# Tuning a minibinder against a DUF5615 protein from Ekhidna

The target is a DUF5615 domain-containing protein from Ekhidna. Its binding site combines a helical stretch of mixed charged and hydrophobic residues, strands bearing aromatic side chains, and a loop at the end of the chain.

Target sequence: MTKCFLKVKFIIDENISPQVAVIFRSHGLHAYHINEMKSNKKQRVKDDQLRSLTIHKGYIIVTKDDDFVKSFVSRKIPEKLIFVYGLEQKESLLTRMEEVIPDLTPLLEKHDFIEINAHEVRFPFAD

Starting minibinder, 83 residues long: GVKELIKILDKLESVYGKDEREAAYALENALKRVKKLFPNASEELKEALESLTEAFANDASKKTFKKKIERLKKAIKEDSKRQ

The predicted pose of the binder on its target:
Amino acid sequence: MTKCFLKVKFIIDENISPQVAVIFRSHGLHAYHINEMKSNKKQRVKDDQLRSLTIHKGYIIVTKDDDFVKSFVSRKIPEKLIFVYGLEQKESLLTRMEEVIPDLTPLLEKHDFIEINAHEVRFPFAD
Amino acid sequence: GVKELIKILDKLESVYGKDEREAAYALENALKRVKKLFPNASEELKEALESLTEAFANDASKKTFKKKIERLKKAIKEDSKRQ
């Protein structure tokens, strides 16, 4: 356990509530919303910069954007991806994320791609 | 094995241009299965895989994408004979 540590850092994409990062941190995870990484709140972080961070820093992207799924498959960038869909209401999103958090670290040790919706956690690429 | 891989490629062709996420799923599952079935893949199989993946990344036409799938199917069949 202690020898096989994960320096897991989550980046919450701009299309997901910043409160998700707060909830992750309250459960002991290293997580940032992309807006928290800006030196200026009006500054935009381009998808290319976000993808670069995942290559060099081992960050895991949490997003609702299908373009990351395409990039994951075709470019292997990001290396690990959490895709969220079907959670349009903020309260349901926050509740669902809190439910899933205890399972995330062991799941991410086994899976590079995880889908989360209101009812299940899915592994479309599992054997 | 190979029969299921061919079914995955047929699914990929059928959803390409219609459902981006389902196409991505099918492509990734095909890539993983090729690596599992052909750990010593021929250069033609490797090139066919790369060509298909690049076509997907670059939003190639359905006609072009179909040709890339046909090339990959042929390479798979040739490599399967060499087992």
């Amino acid at each position: 356990m202690t020898k096989c540590f994960l320096k897991v850092k989550f980046i919450i994409d701009e299309n997901i509530s910043p409160q998700v990062a707060v909830i992750f941190r309250s459960h002991g995870l290293h997580a940032y919303h992309i807006n928290e990484m800006k030196s200026n709140k009006k500054q935009r972080v381009k998808d290319d910069q976000l993808r670069s961070l995942t290559i060099h820093k081992g960050y895991i992207i949490v997003t609702k954007d299908d373009d990351f799924v395409k990039s994951f498959v075709s470019r292997k960038i990001p290396e690990k991806l959490i895709f969220v869909y079907g959670l349009e209401q903020k309260e349901s999103l926050l509740t669902r994320m809190e439910e899933v958090i205890p399972d995330l670290t062991p799941l991410l040790e086994k899976h590079d791609f995880i889908e989360i919706n209101a009812h299940e956690v899915r592994f479309p690429f599992a054997d | 094995g190979v029969k299921e891989l061919i079914k995955i490629l047929d699914k990929l062709e059928s959803v390409y241009g219609k459902d981006e996420r389902e196409a991505a799923y099918a492509l990734e599952n095909a890539l993983k299965r090729v690596k599992k079935l052909f750990p010593n893949a021929s250069e033609e199989l490797k090139e066919a895989l790369e060509s298909l993946t690049e076509a997907f990344a670059n939003d190639a036409s359905k006609k072009t994408f179909k040709k890339k799938i046909e090339r990959l199917k042929k390479a798979i069949k040739e490599d399967s004979k060499r087992q």

At the start, the binder's helix 2 lies across target K70, V73, F83 and F125, while helix 3 meets target K70, S74 and R75. Each trial makes substitutions in the best design so far, called the reference. All structures and outcomes here are computed predictions, and none has been confirmed by experiment.

## Trial 1: T53I, A57D and D59Q

On binder helix 3, T53 rests against target S74, and A57 grazes target K70, S74 and R75. In the following loop, D59 forms a salt bridge with target K70. Does replacing all three affect binding?

It doesn't appear to: predicted binding is about the same, and the reference stays. I53 still meets S74, while D57 hydrogen-bonds to S74 and pairs with R75. However, Q59 only brushes K70, and binder N58 loses its hydrogen bond to R75. The gains and losses may cancel.

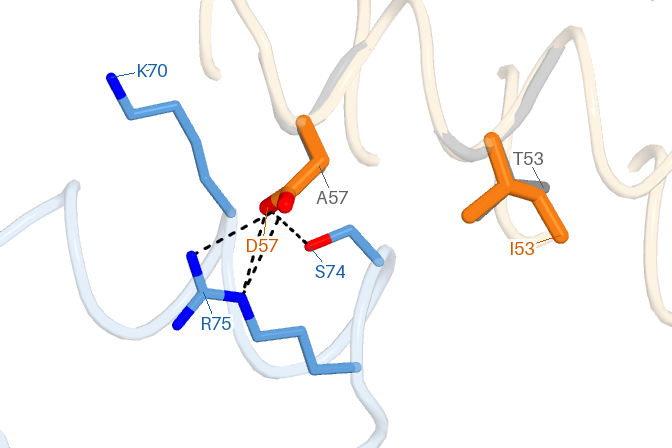
A57D and T53I beside target K70, S74 and R75, with old side chains in gray, new ones in orange and target residues in blue. Here and below, any dashes link polar atoms that lie close in one sampled model; the text goes by what most predictions agree on, which may be fewer bonds.

## Trial 2: E20I, R21M and A24V

On binder helix 2, E20 forms a salt bridge with target K70, R21 lies against target F83, and A24 touches target V73. How is binding affected by making all three more hydrophobic?

Negatively, in the prediction, so the substitutions are dropped. The variant cannot be placed reliably on the target, leaving no contacts to show which change is responsible.

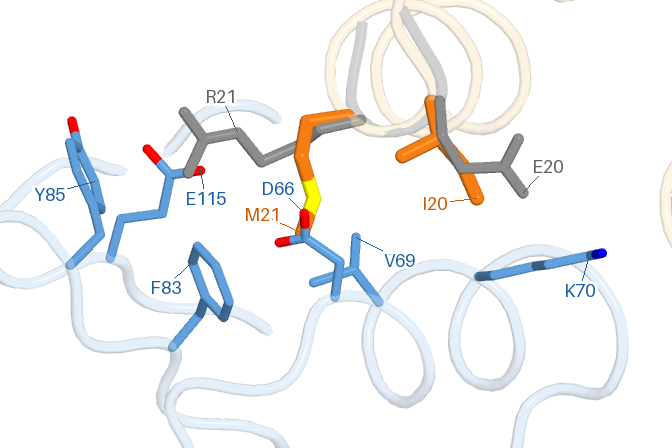
R21M and E20I, laid onto the reference pose, near target D66, K70 and F83.

## Trial 3: K32I

Binder K32, further along helix 2, hydrogen-bonds to the backbone of target F125. Would isoleucine here make a stronger or weaker binder?

Stronger, as modelled, and K32I enters the reference. I32 gives up the hydrogen bond and packs against F125. A branched hydrocarbon probably suits this aromatic neighbor better than a flexible, charged lysine does.

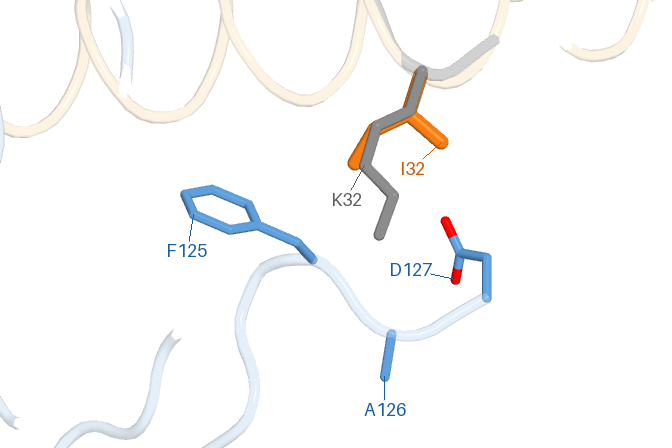
K32I beside target F125, A126 and D127.

## Trial 4: A57S

Binder A57 on helix 3 makes only glancing contact with target K70 and S74. Does serine improve recognition of the target?

No, predicted recognition worsens sharply, and alanine stays. No dependable binding arrangement emerges. Serine adds just a hydroxyl group, and alanine's light contacts do not explain so large an effect.

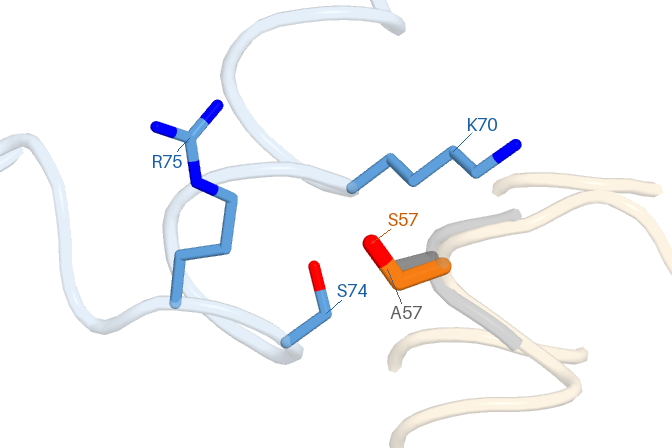
A57S near target K70, S74 and R75.

## Trial 5: E20L, R21M and L27I

On helix 2, binder E20 pairs with target K70 but also sits near the like charge of target D67. Binder R21 and L27 rest on target F83 and V73, respectively. Do these substitutions gain affinity?

No, they greatly reduce predicted affinity and are discarded. The binder's placement is uncertain. R21M is shared with trial 2, which makes it a suspect, although neither trial isolates it.

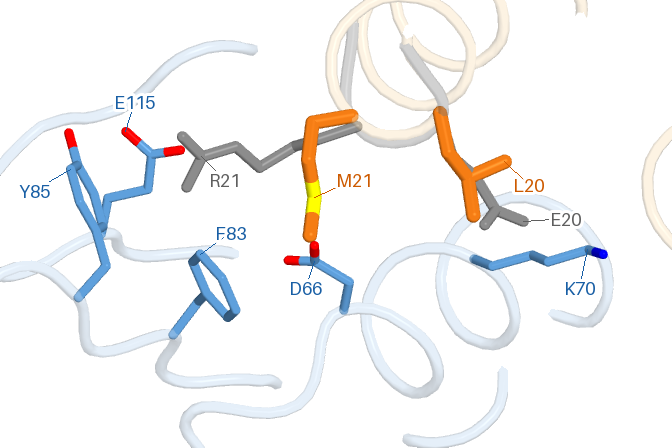
R21M and E20L, superimposed on the reference pose, with target D66, K70 and F83.

## Trial 6: L27F, E28H and K36D

All three sit on binder helix 2. L27 touches target V73, E28 lies against target V73 and F125 while pairing with target K76, and K36 just reaches target D127. Is this set a help, a hindrance or neither?

A hindrance to predicted binding, so the reference holds. F27 meets V73 and S74, H28 keeps the packing without the salt bridge, and D36 has no stable contact. Binder R21 gains target Y85, but binder Y25 loses target V69 and F113, and binder I32 loses F125. The cost may come from this disturbed packing along the helix.

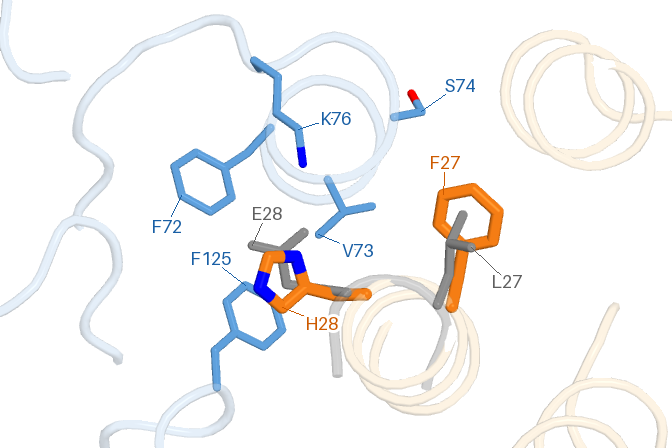
E28H and L27F among target V73, S74, K76 and F125.

## Trial 7: E20Q and D59Y

Binder E20 on helix 2 and D59 in the loop both form salt bridges with target K70. Does swapping them for uncharged residues affect binding?

It seems to: predicted binding weakens, and neither is kept. The model finds no convincing placement. Removing both of K70's acidic partners at once may be costly, though tyrosine's bulk could also matter.

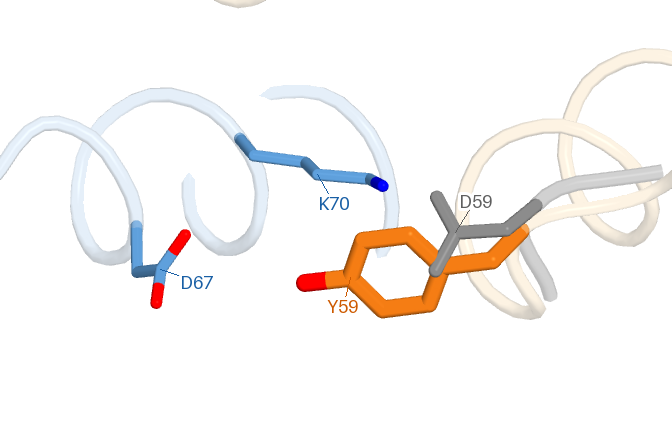
D59Y near target D67 and K70.

## Trial 8: K36L

Binder K36 on helix 2 only brushes target D127. How does binding respond to leucine here?

Very negatively, by the prediction, and lysine stays. The variant has no reliable bound position. Attraction between lysine and the acidic end of the target would fit both this trial and trial 6, but such a faint contact hardly accounts for the size of the loss.

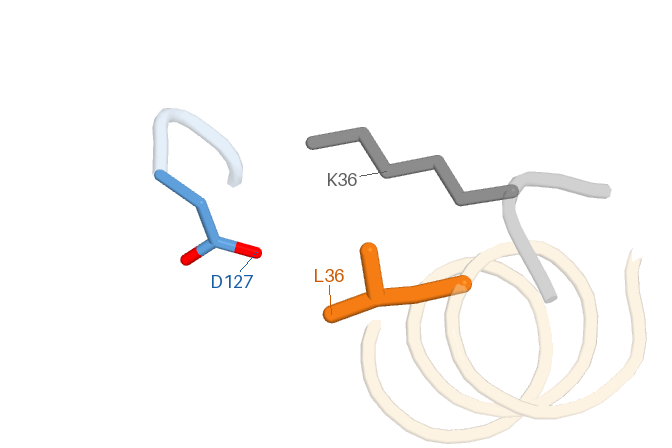
K36L beside target D127.

## Trial 9: A57G

Binder A57 grazes target K70 and S74 from helix 3. Would removing its methyl group give a stronger or weaker binder?

Neither: predicted binding is comparable, and the reference keeps alanine. G57 makes the same light contacts, suggesting that the methyl contributes little. Why serine fares so differently remains unexplained.

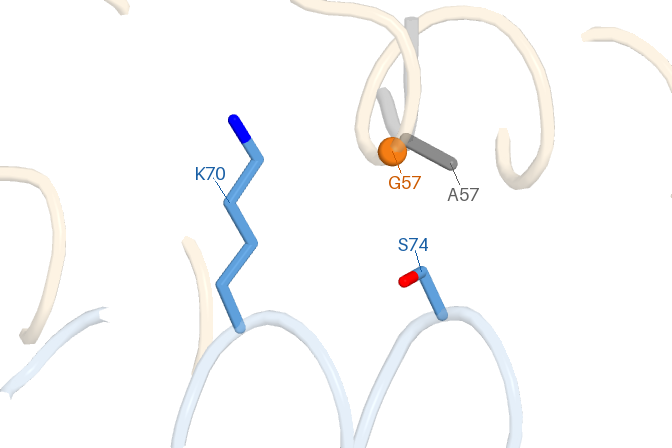
A57G near target K70 and S74.

## Trial 10: N29F

Binder N29 on helix 2 scarcely reaches P124 and F125 in the target's loop. Does phenylalanine improve recognition?

Yes, predicted recognition improves, and N29F joins the reference. F29 settles against both residues, although binder A24 loses contact with target V73. Aromatic rings pack well on proline and on other rings, so the larger side chain probably covers surface that asparagine leaves exposed.

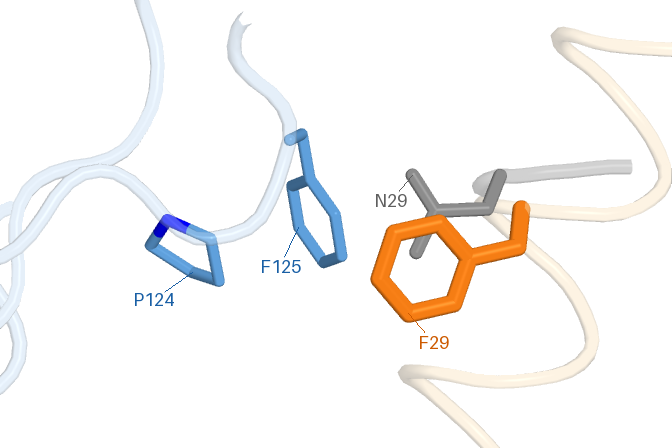
N29F beside target P124 and F125.

## Trial 11: E28M and L31K

On helix 2, binder E28 touches target V73 and F125 and forms a salt bridge with target K76. Binder L31 only skims V73 and K76. Is this a gain-of-affinity pair?

Yes, predicted affinity improves greatly, and both carry forward. M28 keeps the contacts with V73 and F125 without the salt bridge, while K31 hydrogen-bonds to the backbone of V73. Methionine plausibly suits these hydrophobic neighbors better than a carboxylate, but its contribution cannot be separated from that of the new hydrogen bond.

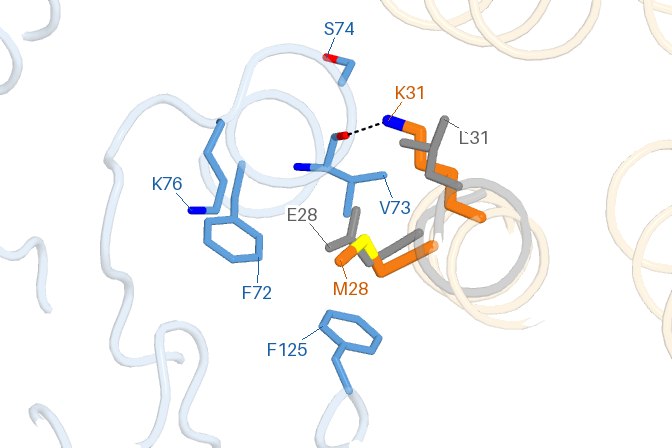
E28M and L31K with target V73, K76 and F125.

## Trial 12: R21F, I32H and D59Q

From binder helix 2, R21 now lies against target D66 and F83, and I32 against target F125. The binder's loop residue D59 pairs with target K70. Does changing all three matter?

It seems to: predicted binding weakens severely, and the reference stands. No trustworthy complex is modelled. D59Q is tolerated in trial 1, albeit with different partners, so suspicion leans toward losing the arginine or putting a more polar residue beside F125.

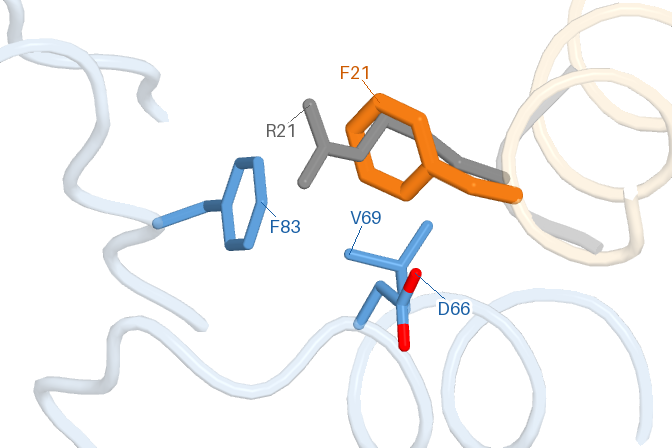
R21F near target D66, V69 and F83.

## Trial 13: K77R

Binder K77 on helix 4 makes no consistent contact with the target. How is binding affected by arginine here?

It isn't, really, in the prediction, and the reference is unchanged. R77 also has no lasting contact, and a swap that preserves charge away from the interface would be expected to matter little.

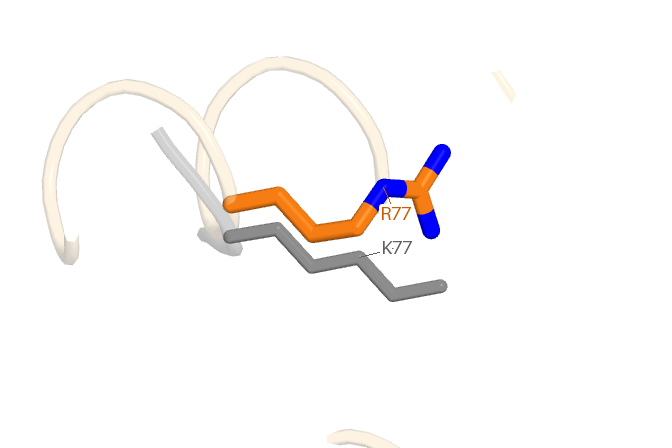
K77R, with no target residue close enough to draw.

## Trial 14: A24H, F29M and K31P

On binder helix 2, A24 now touches target V69, F29 rests on target F125, and K31 hydrogen-bonds to the backbone of target V73. Would these substitutions make a stronger or weaker binder?

Much weaker, as computed, so none is kept. With no reliable placement, the cause is open. Proline cannot make lysine's hydrogen bond and tends to break helices, histidine may crowd V69, and methionine gives up a useful ring.

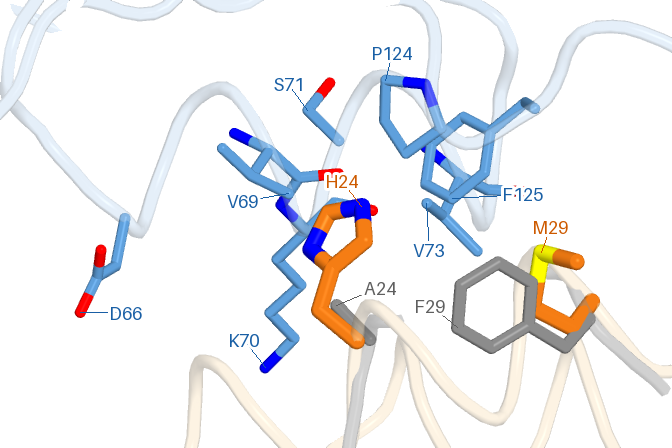
A24H and F29M, laid onto the reference pose, near target V69, V73, P124 and F125.

## Trial 15: M28E, E43P and D59G

Binder M28 on helix 2 sits against target V73 and F125. E43 on helix 3 has no regular target partner, and D59 in the loop pairs with target K70. Does this combination improve recognition?

No, predicted recognition is far worse, and the set is dropped. E28 still touches V73 and F125, but neither P43 nor G59 holds a target contact. Returning a charge to the hydrophobic patch, losing the K70 salt bridge and putting proline in a helix could each contribute.

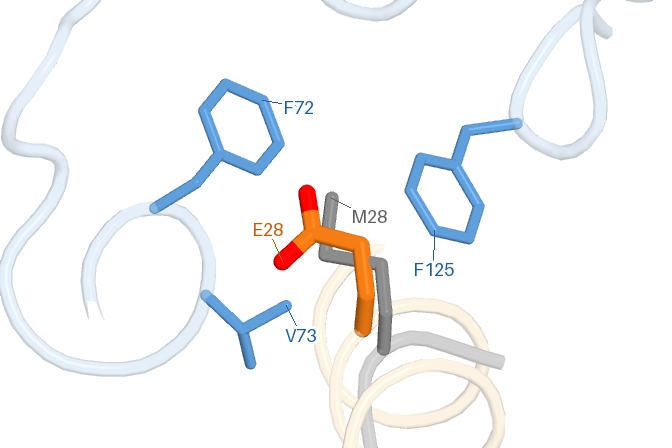
M28E beside target F72, V73 and F125.

## Trial 16: E20L, A24S and E43K

On helix 2, binder E20 pairs with target K70 close to the negative charge of target D67, and A24 touches target V69. Binder E43 on helix 3 has no steady partner on the target. Do these substitutions gain affinity?

Yes, predicted affinity improves, and all three enter the reference. L20 lies against target D66, D67 and K70, S24 keeps V69, and K43 makes no stable contact. The backbone of binder A57 gains a hydrogen bond to target R75, while binder L27 loses target V73.

Leucine may relieve repulsion from D67 while binder D59 still pairs with K70, though no single substitution can take the credit. E20L also appears in trial 5, so that loss probably involves its companions there.

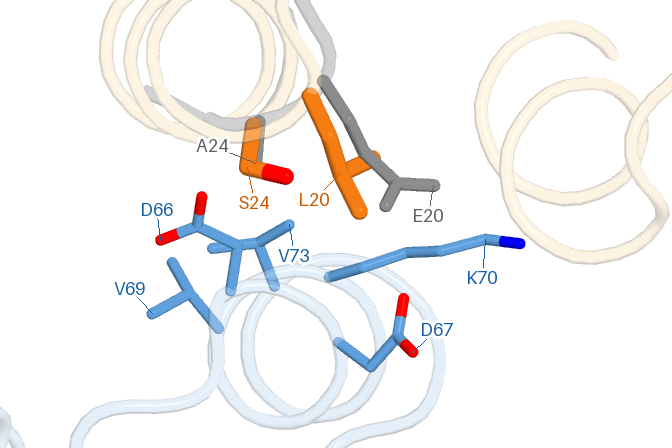
E20L and A24S with target D66, D67, V69 and K70.

## Trial 17: I32F and F56D

Binder I32 on helix 2 rests on target F125, and F56 on helix 3 lies against target K70. Is this pair a help, a hindrance or neither?

A major hindrance to predicted binding, and the reference stays. The binder's position becomes uncertain. Aspartate could in principle pair with K70, but it removes a broad surface for lysine's hydrocarbon stem to lie on. Phenylalanine may also be too bulky at position 32.

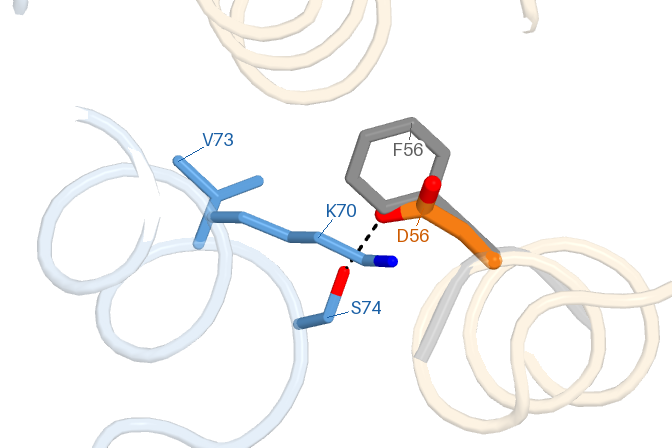
F56D near target K70, V73 and S74.

## The final design

The best design comes from trial 16 and carries E20L, A24S, E28M, N29F, L31K, K32I and E43K. Its predicted binding is far better than the starting design's, and its interface is modelled with confidence.

Final sequence: GVKELIKILDKLESVYGKDLREASYALMFAKIRVKKLFPNASKELKEALESLTEAFANDASKKTFKKKIERLKKAIKEDSKRQ

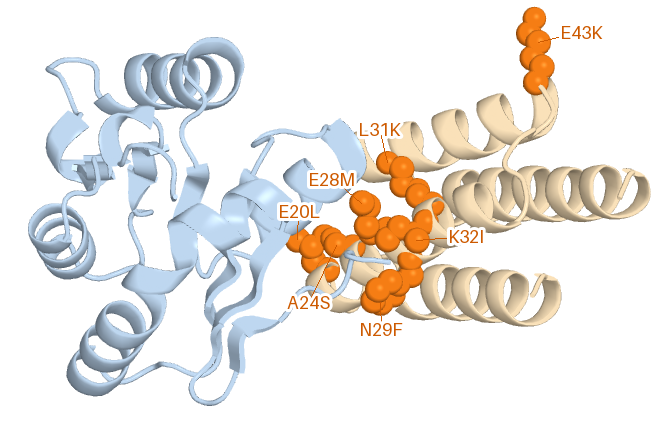
The whole final complex, with the target in pale blue, the binder in pale orange and side chains that differ from the start as orange spheres.

## What this target wants from a binder

The predictions favor a hydrophobic face on helix 2, gathered around target F125. Isoleucine at binder position 32 and phenylalanine at 29 have the clearest support, since each helps as a single substitution. Methionine at 28 and lysine at 31 help as a pair, one packing on target V73 and F125 and the other bonding to V73's backbone. Binder Y25 is never varied, but it spans target V69, F113, P124 and F125 and hydrogen-bonds to target E115.

Around target K70, the favored arrangement is packing from binder L20 and F56 with a salt bridge from D59. Binder R21 pairs with target D66 and rests on target F83, a small residue at 24 meets target V69, and binder T53 and A57 contact target S74 and R75.

The predictions disfavor A57S and K36L individually, so even lightly contacting positions deserve care. Combined substitutions give less direct warnings against replacing binder R21 or F56, returning a charge to position 28, putting proline in helix 2, and leaving target K70 without an acidic partner.